Engineer: The surface this antibody Fv covers is a mostly helical face of a DUF5655 domain-containing protein, with a hydrophobic patch beside polar and charged side chains.

Target: MIKAYFNNINEVISSFASIIKRFTKTEKTYSIQKGYIKGEIVFNDDSTLSFMELKDISEKQKIKYRYHFMNNENSLIFRYDNAEHYHEISTFPHHKHLTNNIVESLEPELIDIMIEIYKTRYK

Starting binder: VH: EVQLVQSGGGLVKPGGSLRLSCAASGITDEFFVNSWVRQAPGKGLEWVSVIGFAGGTNYADSVKGRFTISRDNSKNTLYLQMNSLRAEDTAVYYCARKIFMRRPGKNEYYWGQGTLVTVSS VL: DIQMTQSPSSLSASVGDRVTITCRASQSDDITFNWYQQKPGKAPKLLIYAADILQSGVPSRFSGSGSETEFTLTISSLHPDDFATYYCQQTNHNGRYTFGQGTKVEIK

The predicted pose of the binder on its target:
């Protein structure tokens, strides 16, 4: 159940090993259906992705998530989260931060984030 | 349902080359990882190579520098180019595909039927 | 790279027997640990992933346990369909895969 969800996240990270210098990860299981995962991925160019998910597999969407991508000087490139701050956007509570603005986004999965990083920095 | 159909095996002399193919039928826009696994006659499974969704590759030390994994997404086909073949490369070669369905916990695993490669004088 | 050592290399058992196969990794890795079944002339079949999670469609008589460097596959009551070779497999943080050498389960 939730362990299968976390295993998939681990396998997604593994599938991008060629661009990853190192990573760390912490998992906490609250029930068969609910848990928390966080991690930090350092890429070969020293950019970083910090992520967290609070997930209940009985729900359609993640309870809480953040995917925070920074360059090698720790400056934000983008962040996806569902913090309930931007009620005016059509995708509320889901949104994407760029350097200077907030834009609409659908709820991402880690694989979507990794693909975006790959395409923008290593393609 | 995804099917993996392999081709390209056969008999080759030491130092020769072969290219294995693994054609997938089914969904073309899925996120997936491909790998090659081989099994020498009467022996166990040995991982050979992997190509990730983003195109990153990795190889077992025994084949690094001699084998190249690649894919053609337009043909939904995985390849293994095998150069400088040695007798110890004689094996049945399996292709495998792991498909990510964007919903963790629903990944699917498929294997090809296997292709025999014989390296012999 | 992680090296995987299975024990035993082979065993003989009767239908209804409890079978236990152990796999030891040379070092701990947090990525994933799987068990496969293979019958002669067939491709491997995934039984268990993430050390203890049963793959869909696999009978409940199969179970996995263990963590870090020691893992066990158990068949609680052997069926005729279970005479096969079993492999453990680990994926490390570099995306490299390693199989154990296999355990052949034969009819006694």

Analyst: All the structures and binding outcomes here come from computation, not measurement. Numbering runs sequentially along each chain rather than following an antibody scheme. Each candidate is compared with the template, the best design so far.

Engineer: I'm planning heavy Asn107Ser in CDR-H3, where the asparagine hydrogen-bonds to target Asn8. What happens to binding?

Analyst: Predicted binding stays put. Serine makes a hydrogen bond to the same residue, so either small polar side chain seems to serve. The template is unchanged.

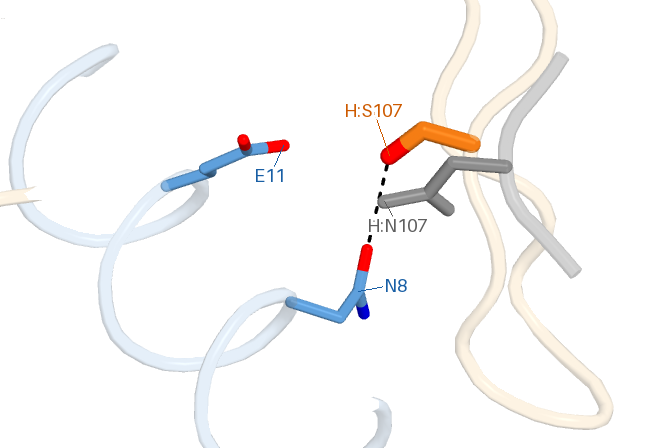
Heavy Asn107Ser, with the old side chain gray, the new one orange, and target Asn8 and Glu11 blue. Each close-up shows one of several predicted models, with close polar atoms joined by dashes; only those that persist from model to model count as bonds in the text.

Engineer: Heavy Phe53 in CDR-H2 rests against target Phe16 and Ile115. Would swapping the template for the Phe53Arg candidate improve our hit?

Analyst: Yes, a predicted improvement, and it becomes the template. Arginine keeps both contacts and adds packing and a backbone-to-backbone hydrogen bond with target Ser15, which may explain the gain. Heavy Phe32 now meets target Glu11, Ser15 and Ile111, while heavy Phe31 leaves target Ile111 and Ile115, and heavy Phe100 leaves Glu11.

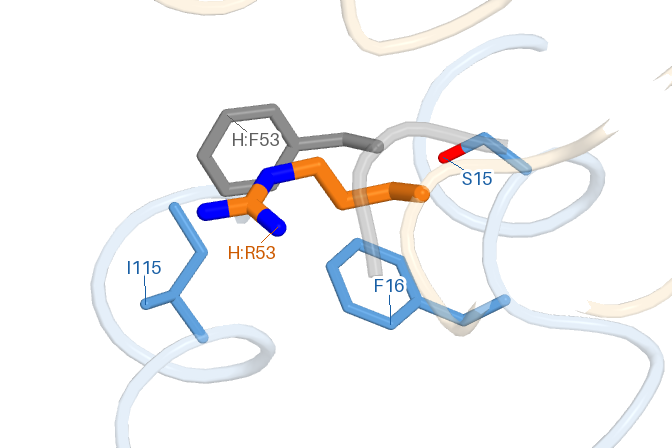
Heavy Phe53Arg with target Ser15, Phe16 and Ile115.

Engineer: Light Thr32 in CDR-L1 hydrogen-bonds to target Asn7. Would the Fv bind better or worse after Thr32Gln?

Analyst: Worse, by the prediction, so threonine stays. The candidate has no reliable pose to inspect, though glutamine may be too long to reproduce that bond.

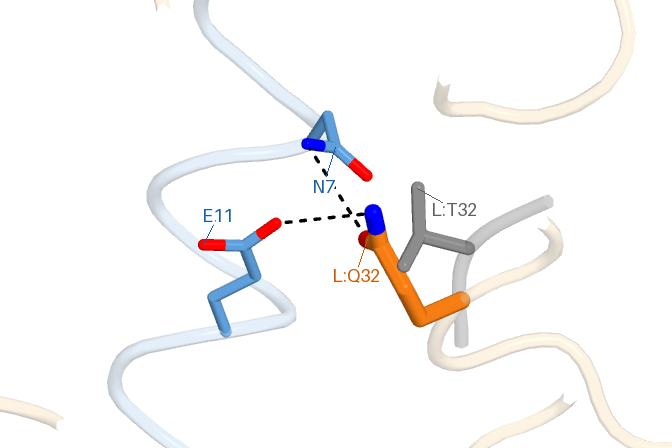
Light Thr32Gln with target Asn7 and Glu11.

Engineer: Could heavy Phe32Leu with heavy Arg102Gly weaken the interaction? The CDR-H1 phenylalanine touches target Glu11, Ser15 and Ile111, and the CDR-H3 arginine forms a salt bridge with target Asp112.

Analyst: Yes, it is expected to weaken it greatly, and neither is kept. No convincing complex emerges. Glycine cannot form the salt bridge and may loosen the loop, but this pair doesn't separate the two substitutions.

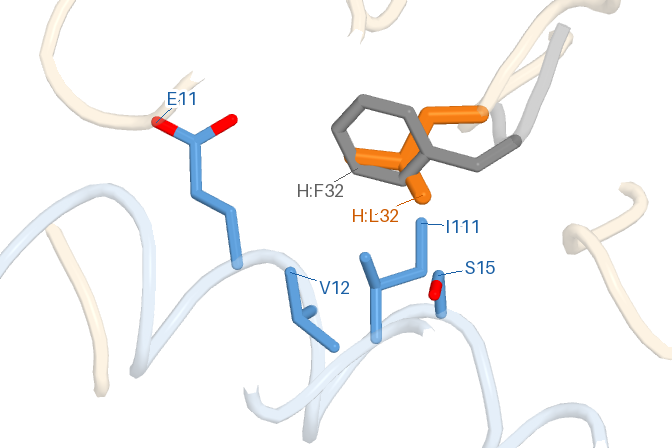
Heavy Phe32Leu with target Glu11, Val12, Ser15 and Ile111.

Engineer: Suppose I introduce heavy Phe32Thr at that same site, plus light His93Asn in CDR-L3. The histidine touches target Phe23 and has a backbone hydrogen bond with target Ser14. What happens?

Analyst: Predicted binding drops sharply, so the template stands. The pose is uncertain. Both substitutions trade rings for small polar groups, so lost packing at either site could be responsible.

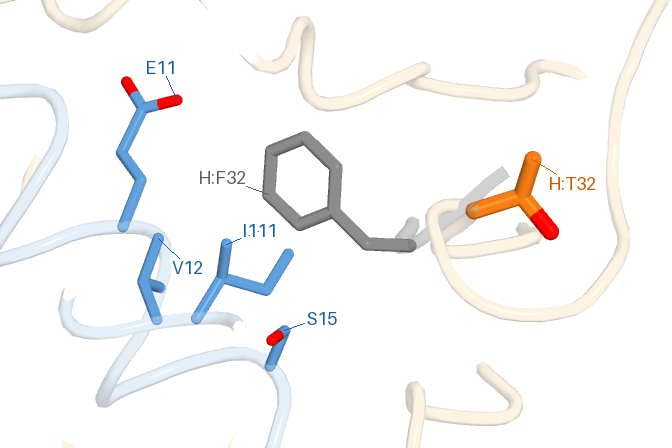
Heavy Phe32Thr with target Glu11, Val12, Ser15 and Ile111.

Engineer: Would heavy Arg102Tyr alone, replacing the partner of target Asp112, improve on the template?

Analyst: No, it is a large predicted setback, with no dependable pose, and arginine stays. Both candidates that remove this positive charge fare badly, which suggests that the salt bridge matters and bulk cannot replace it.

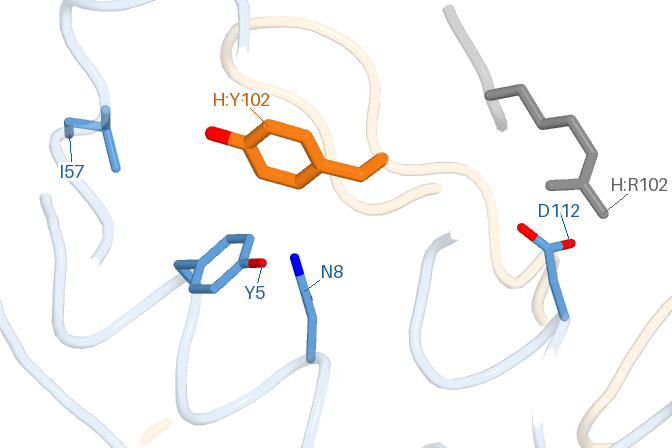
Heavy Arg102Tyr laid onto the template's pose, with target Tyr5, Asn8, Ile57 and Asp112.

Engineer: Heavy Lys98 in CDR-H3 forms a salt bridge with target Glu11, and light Thr32 bonds to target Asn7. Is binding better or worse after heavy Lys98Ile with light Thr32Gly?

Analyst: Far worse in the prediction, so both are dropped. The binder cannot be placed with confidence. Neither new side chain can make the old polar interaction, and either loss might account for the result.

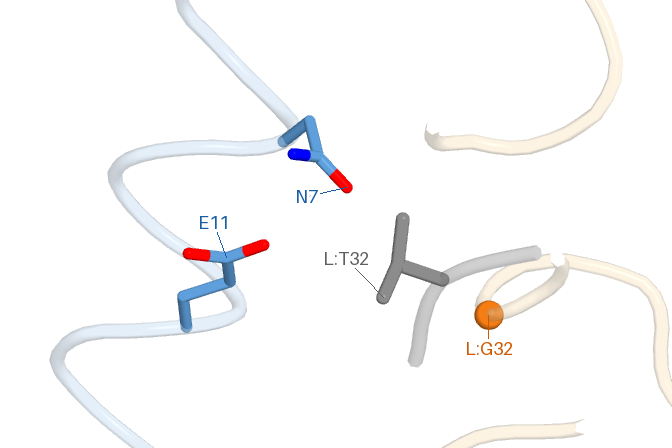
Light Thr32Gly laid onto the template's pose, with target Asn7 and Glu11.

Engineer: Could heavy Phe32Leu with heavy Asn107Ser weaken the interaction? The phenylalanine still meets target Glu11, Ser15 and Ile111, and in this template the asparagine bonds to target Asn8 and Glu11.

Analyst: Unlikely; it is predicted to strengthen it, and both enter the template. Leucine lies against target Val12, Ser15 and Ile111, while serine keeps both bonds and adds a backbone one to Asn8. Heavy Glu30 and Phe100 gain packing, light Tyr49 and Ala50 lose some, and heavy Tyr109 loses a bond to target Glu11.

Leucine may suit those aliphatic neighbours, though the gain belongs to the pair. Its presence here also points to Arg102Gly as the likelier problem in the earlier pairing.

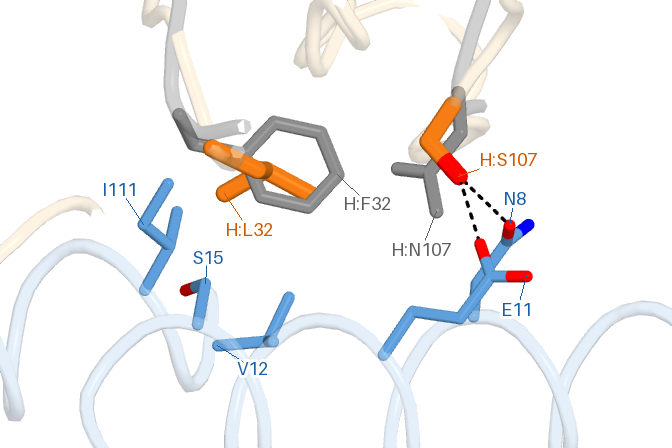
Heavy Phe32Leu and Asn107Ser with target Asn8, Glu11, Val12, Ser15 and Ile111.

Engineer: Light His93 now only grazes target Ala17. If I introduce His93Phe, what happens to binding?

Analyst: Predicted binding increases, and this becomes the template. The ring reaches target Ile13, Ser14, Ala17, Ile20 and Phe23. Covering that largely nonpolar patch probably outweighs the loss of heavy Ser107's bond to target Glu11.

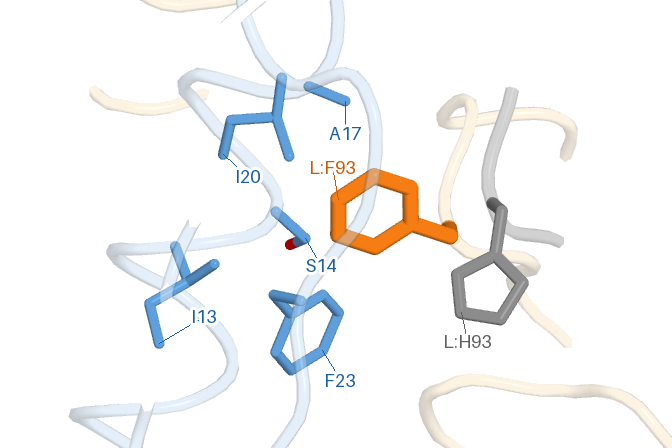
Light His93Phe with target Ile13, Ser14, Ala17, Ile20 and Phe23.

Engineer: Heavy Arg53 contacts target Ser15, Phe16 and Ile115, and light framework Tyr49 leans on target Asn7. Would heavy Arg53Thr with light Tyr49Ser improve our hit?

Analyst: No, it is computed as a lateral change, and the template holds. Threonine gives up Ile115 but keeps Phe16 and the backbone bond to Ser15, adding another hydrogen bond there. The new serine only brushes Asn7, which light Ile53 now contacts. A positive charge at heavy position 53 therefore seems dispensable.

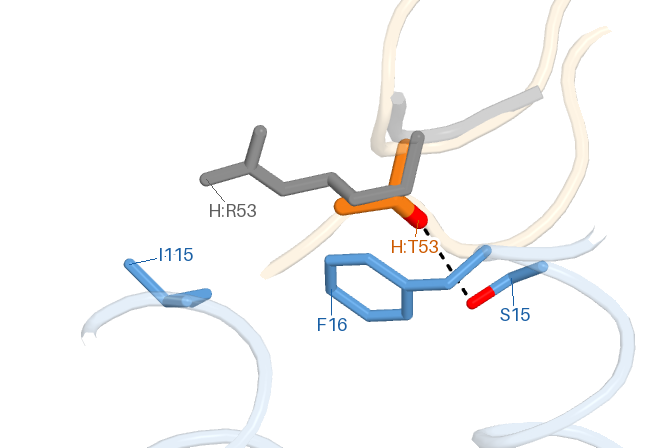
Heavy Arg53Thr with target Ser15, Phe16 and Ile115.

Engineer: Light Thr32 by now scarcely reaches target Asn7. Would binding be better or worse after Thr32Ile?

Analyst: Neither, it is expected to be similar, so threonine remains. Isoleucine makes no lasting target contact, suggesting that this side chain contributes little in the current template.

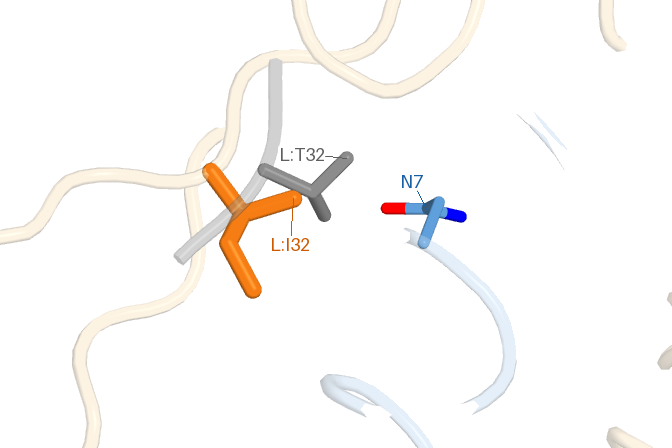
Light Thr32Ile with target Asn7.

Engineer: Heavy Lys98 both lies against target Glu11 and pairs with its charge. Could Lys98Arg weaken the interaction?

Analyst: Unlikely; modelled binding stays similar. Arginine preserves both interactions, so either positive side chain appears adequate. Heavy Ser107 and Tyr109 gain bonds to Glu11, while heavy Glu30 leaves target Ile111 and Ile115. The template keeps lysine.

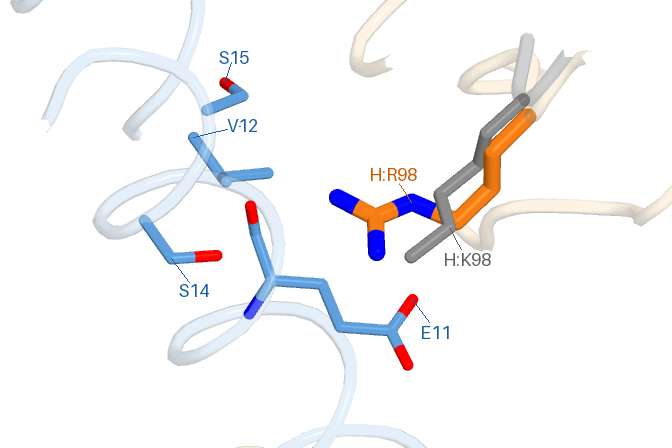
Heavy Lys98Arg with target Glu11, Val12, Ser14 and Ser15.

Engineer: I'm planning heavy Val33Leu in CDR-H1 with light Gly95Pro in CDR-L3. The valine touches target Ser15, and the glycine has no steady contact. What happens?

Analyst: Binding is predicted to increase, and both join the template. Leucine still meets Ser15, proline skims target Ser14, and light Phe93 gains a backbone hydrogen bond with Ser14. Heavy Glu30 loses its contacts with target Ile111 and Ile115. Proline may steady its loop, or leucine may fill space better, but neither is tested alone.

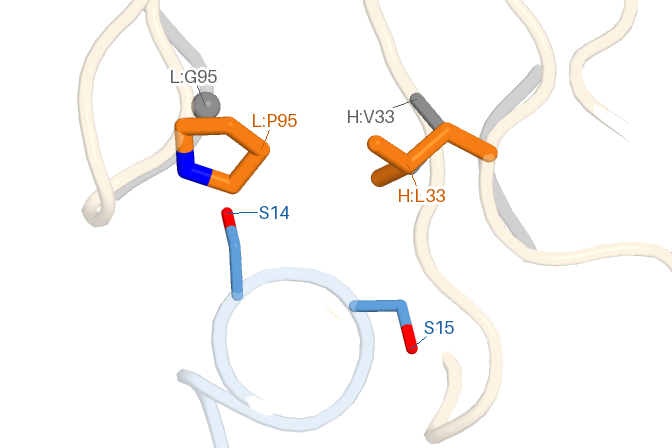
Heavy Val33Leu and light Gly95Pro with target Ser14 and Ser15.

Engineer: Heavy Gly56 in CDR-H2 just brushes target Ser18, and heavy Lys98 still pairs with target Glu11. Would Gly56Leu with Lys98Arg improve on the template?

Analyst: No, a predicted setback, and neither is carried forward. Leucine rests on Ser18, heavy Ala54 gains a backbone bond to it, and arginine keeps the salt bridge, so the contacts don't explain the decline. Since Lys98Arg is neutral on the previous template, suspicion falls on replacing the glycine.

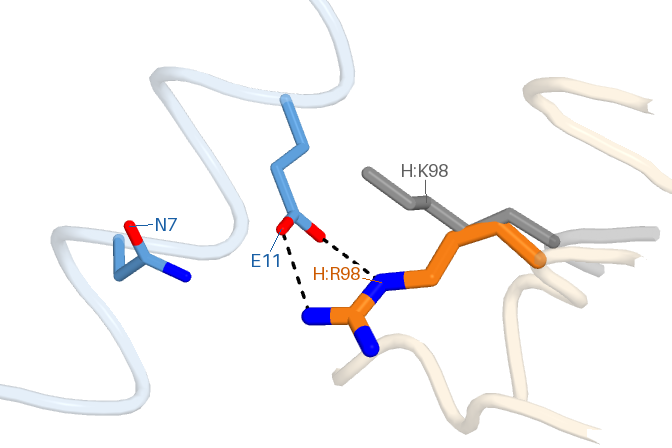
Heavy Lys98Arg with target Asn7 and Glu11.

Engineer: Better or worse after heavy Gly56Ser with heavy Gly105Ser? The first glycine grazes target Ser18, and the second, in CDR-H3, grazes target Asn8.

Analyst: Worse, according to the prediction, so the template keeps both glycines. Heavy Ser56 meets target Ser18, heavy Ser105 bonds to target Glu109, and heavy Glu30 regains its packing. Added contacts again fail to explain the result. Perhaps one of these loops needs a backbone shape that glycine adopts more easily.

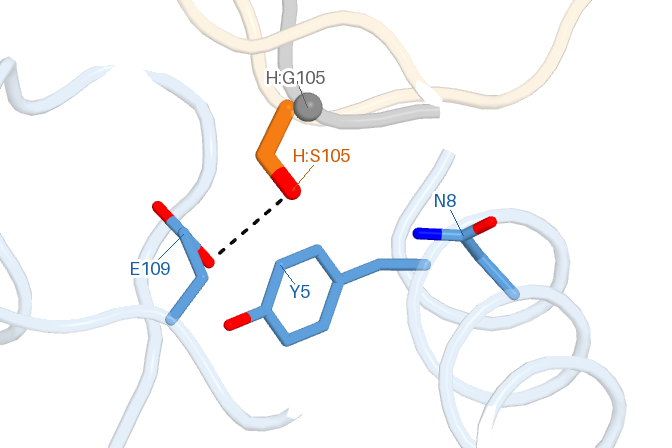
Heavy Gly105Ser with target Tyr5, Asn8 and Glu109.

Engineer: Could heavy Gly56Leu with light Thr32Ile weaken the interaction? The old residues make only glancing contact with target Ser18 and Asn7, respectively.

Analyst: Yes, predicted binding is far weaker, and the template stays. The pose shifts, putting leucine on target Phe16 and Tyr118 and isoleucine on target Glu11. Heavy Arg53 picks up target Ile111 but loses Ser15 and Phe16, including the backbone bond. With Thr32Ile neutral earlier, a disturbed CDR-H2 is plausible, though the substitutions may act together.

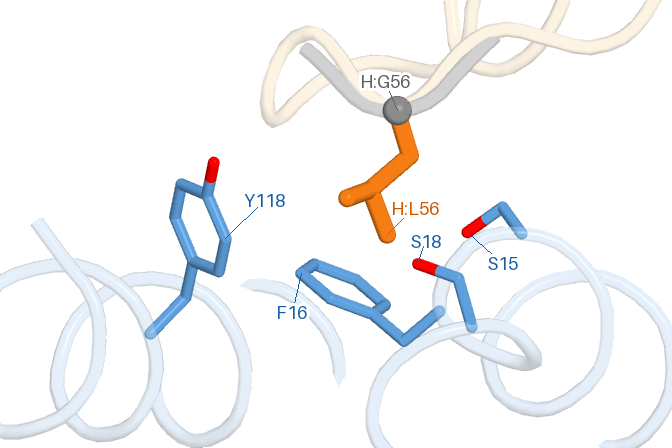
Heavy Gly56Leu, with the old binder laid onto the new pose, and target Ser15, Phe16, Ser18 and Tyr118.

Engineer: Which design comes out best overall?

Analyst: The one carrying heavy Phe32Leu, Val33Leu, Phe53Arg and Asn107Ser, with light His93Phe and Gly95Pro. It is predicted to bind far better than the start, and its interface is modelled with confidence.

Final binder: VH: EVQLVQSGGGLVKPGGSLRLSCAASGITDEFLLNSWVRQAPGKGLEWVSVIGRAGGTNYADSVKGRFTISRDNSKNTLYLQMNSLRAEDTAVYYCARKIFMRRPGKSEYYWGQGTLVTVSS VL: DIQMTQSPSSLSASVGDRVTITCRASQSDDITFNWYQQKPGKAPKLLIYAADILQSGVPSRFSGSGSETEFTLTISSLHPDDFATYYCQQTNFNPRYTFGQGTKVEIK

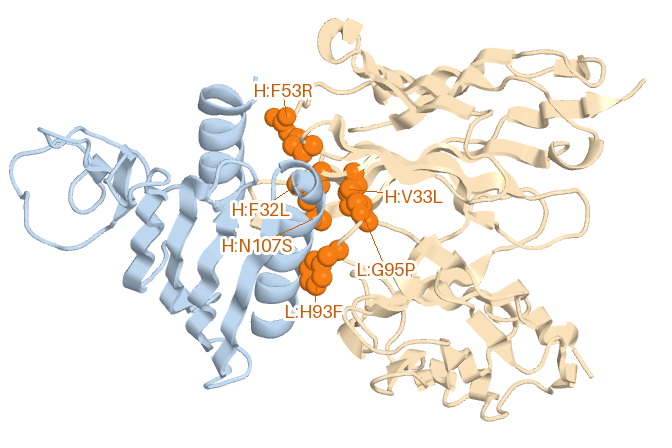
The final complex, with the target pale blue, the binder pale orange, and side chains that differ from the start as orange spheres.

Engineer: So what does this target want from a binder?

Analyst: The predictions favor positive charges facing its acids: arginine at heavy 102 for target Asp112, and lysine or arginine at heavy 98 for target Glu11. They also favor nonpolar cover, with heavy Leu32 over target Val12 and Ile111, and light Phe93 against target Phe23.

At heavy 53, arginine or apparently threonine can hold the backbone bond to target Ser15 while touching Phe16. Heavy 107 suits a small polar partner for target Asn8, and heavy Leu33 and light Pro95 are favored as a pair.

The predictions argue against removing either of those positive charges, putting glutamine at light 32, or making heavy 32 and light 93 small and polar together. Heavy Gly56 is also best left alone, since every candidate replacing it fares worse, although each carries a second substitution.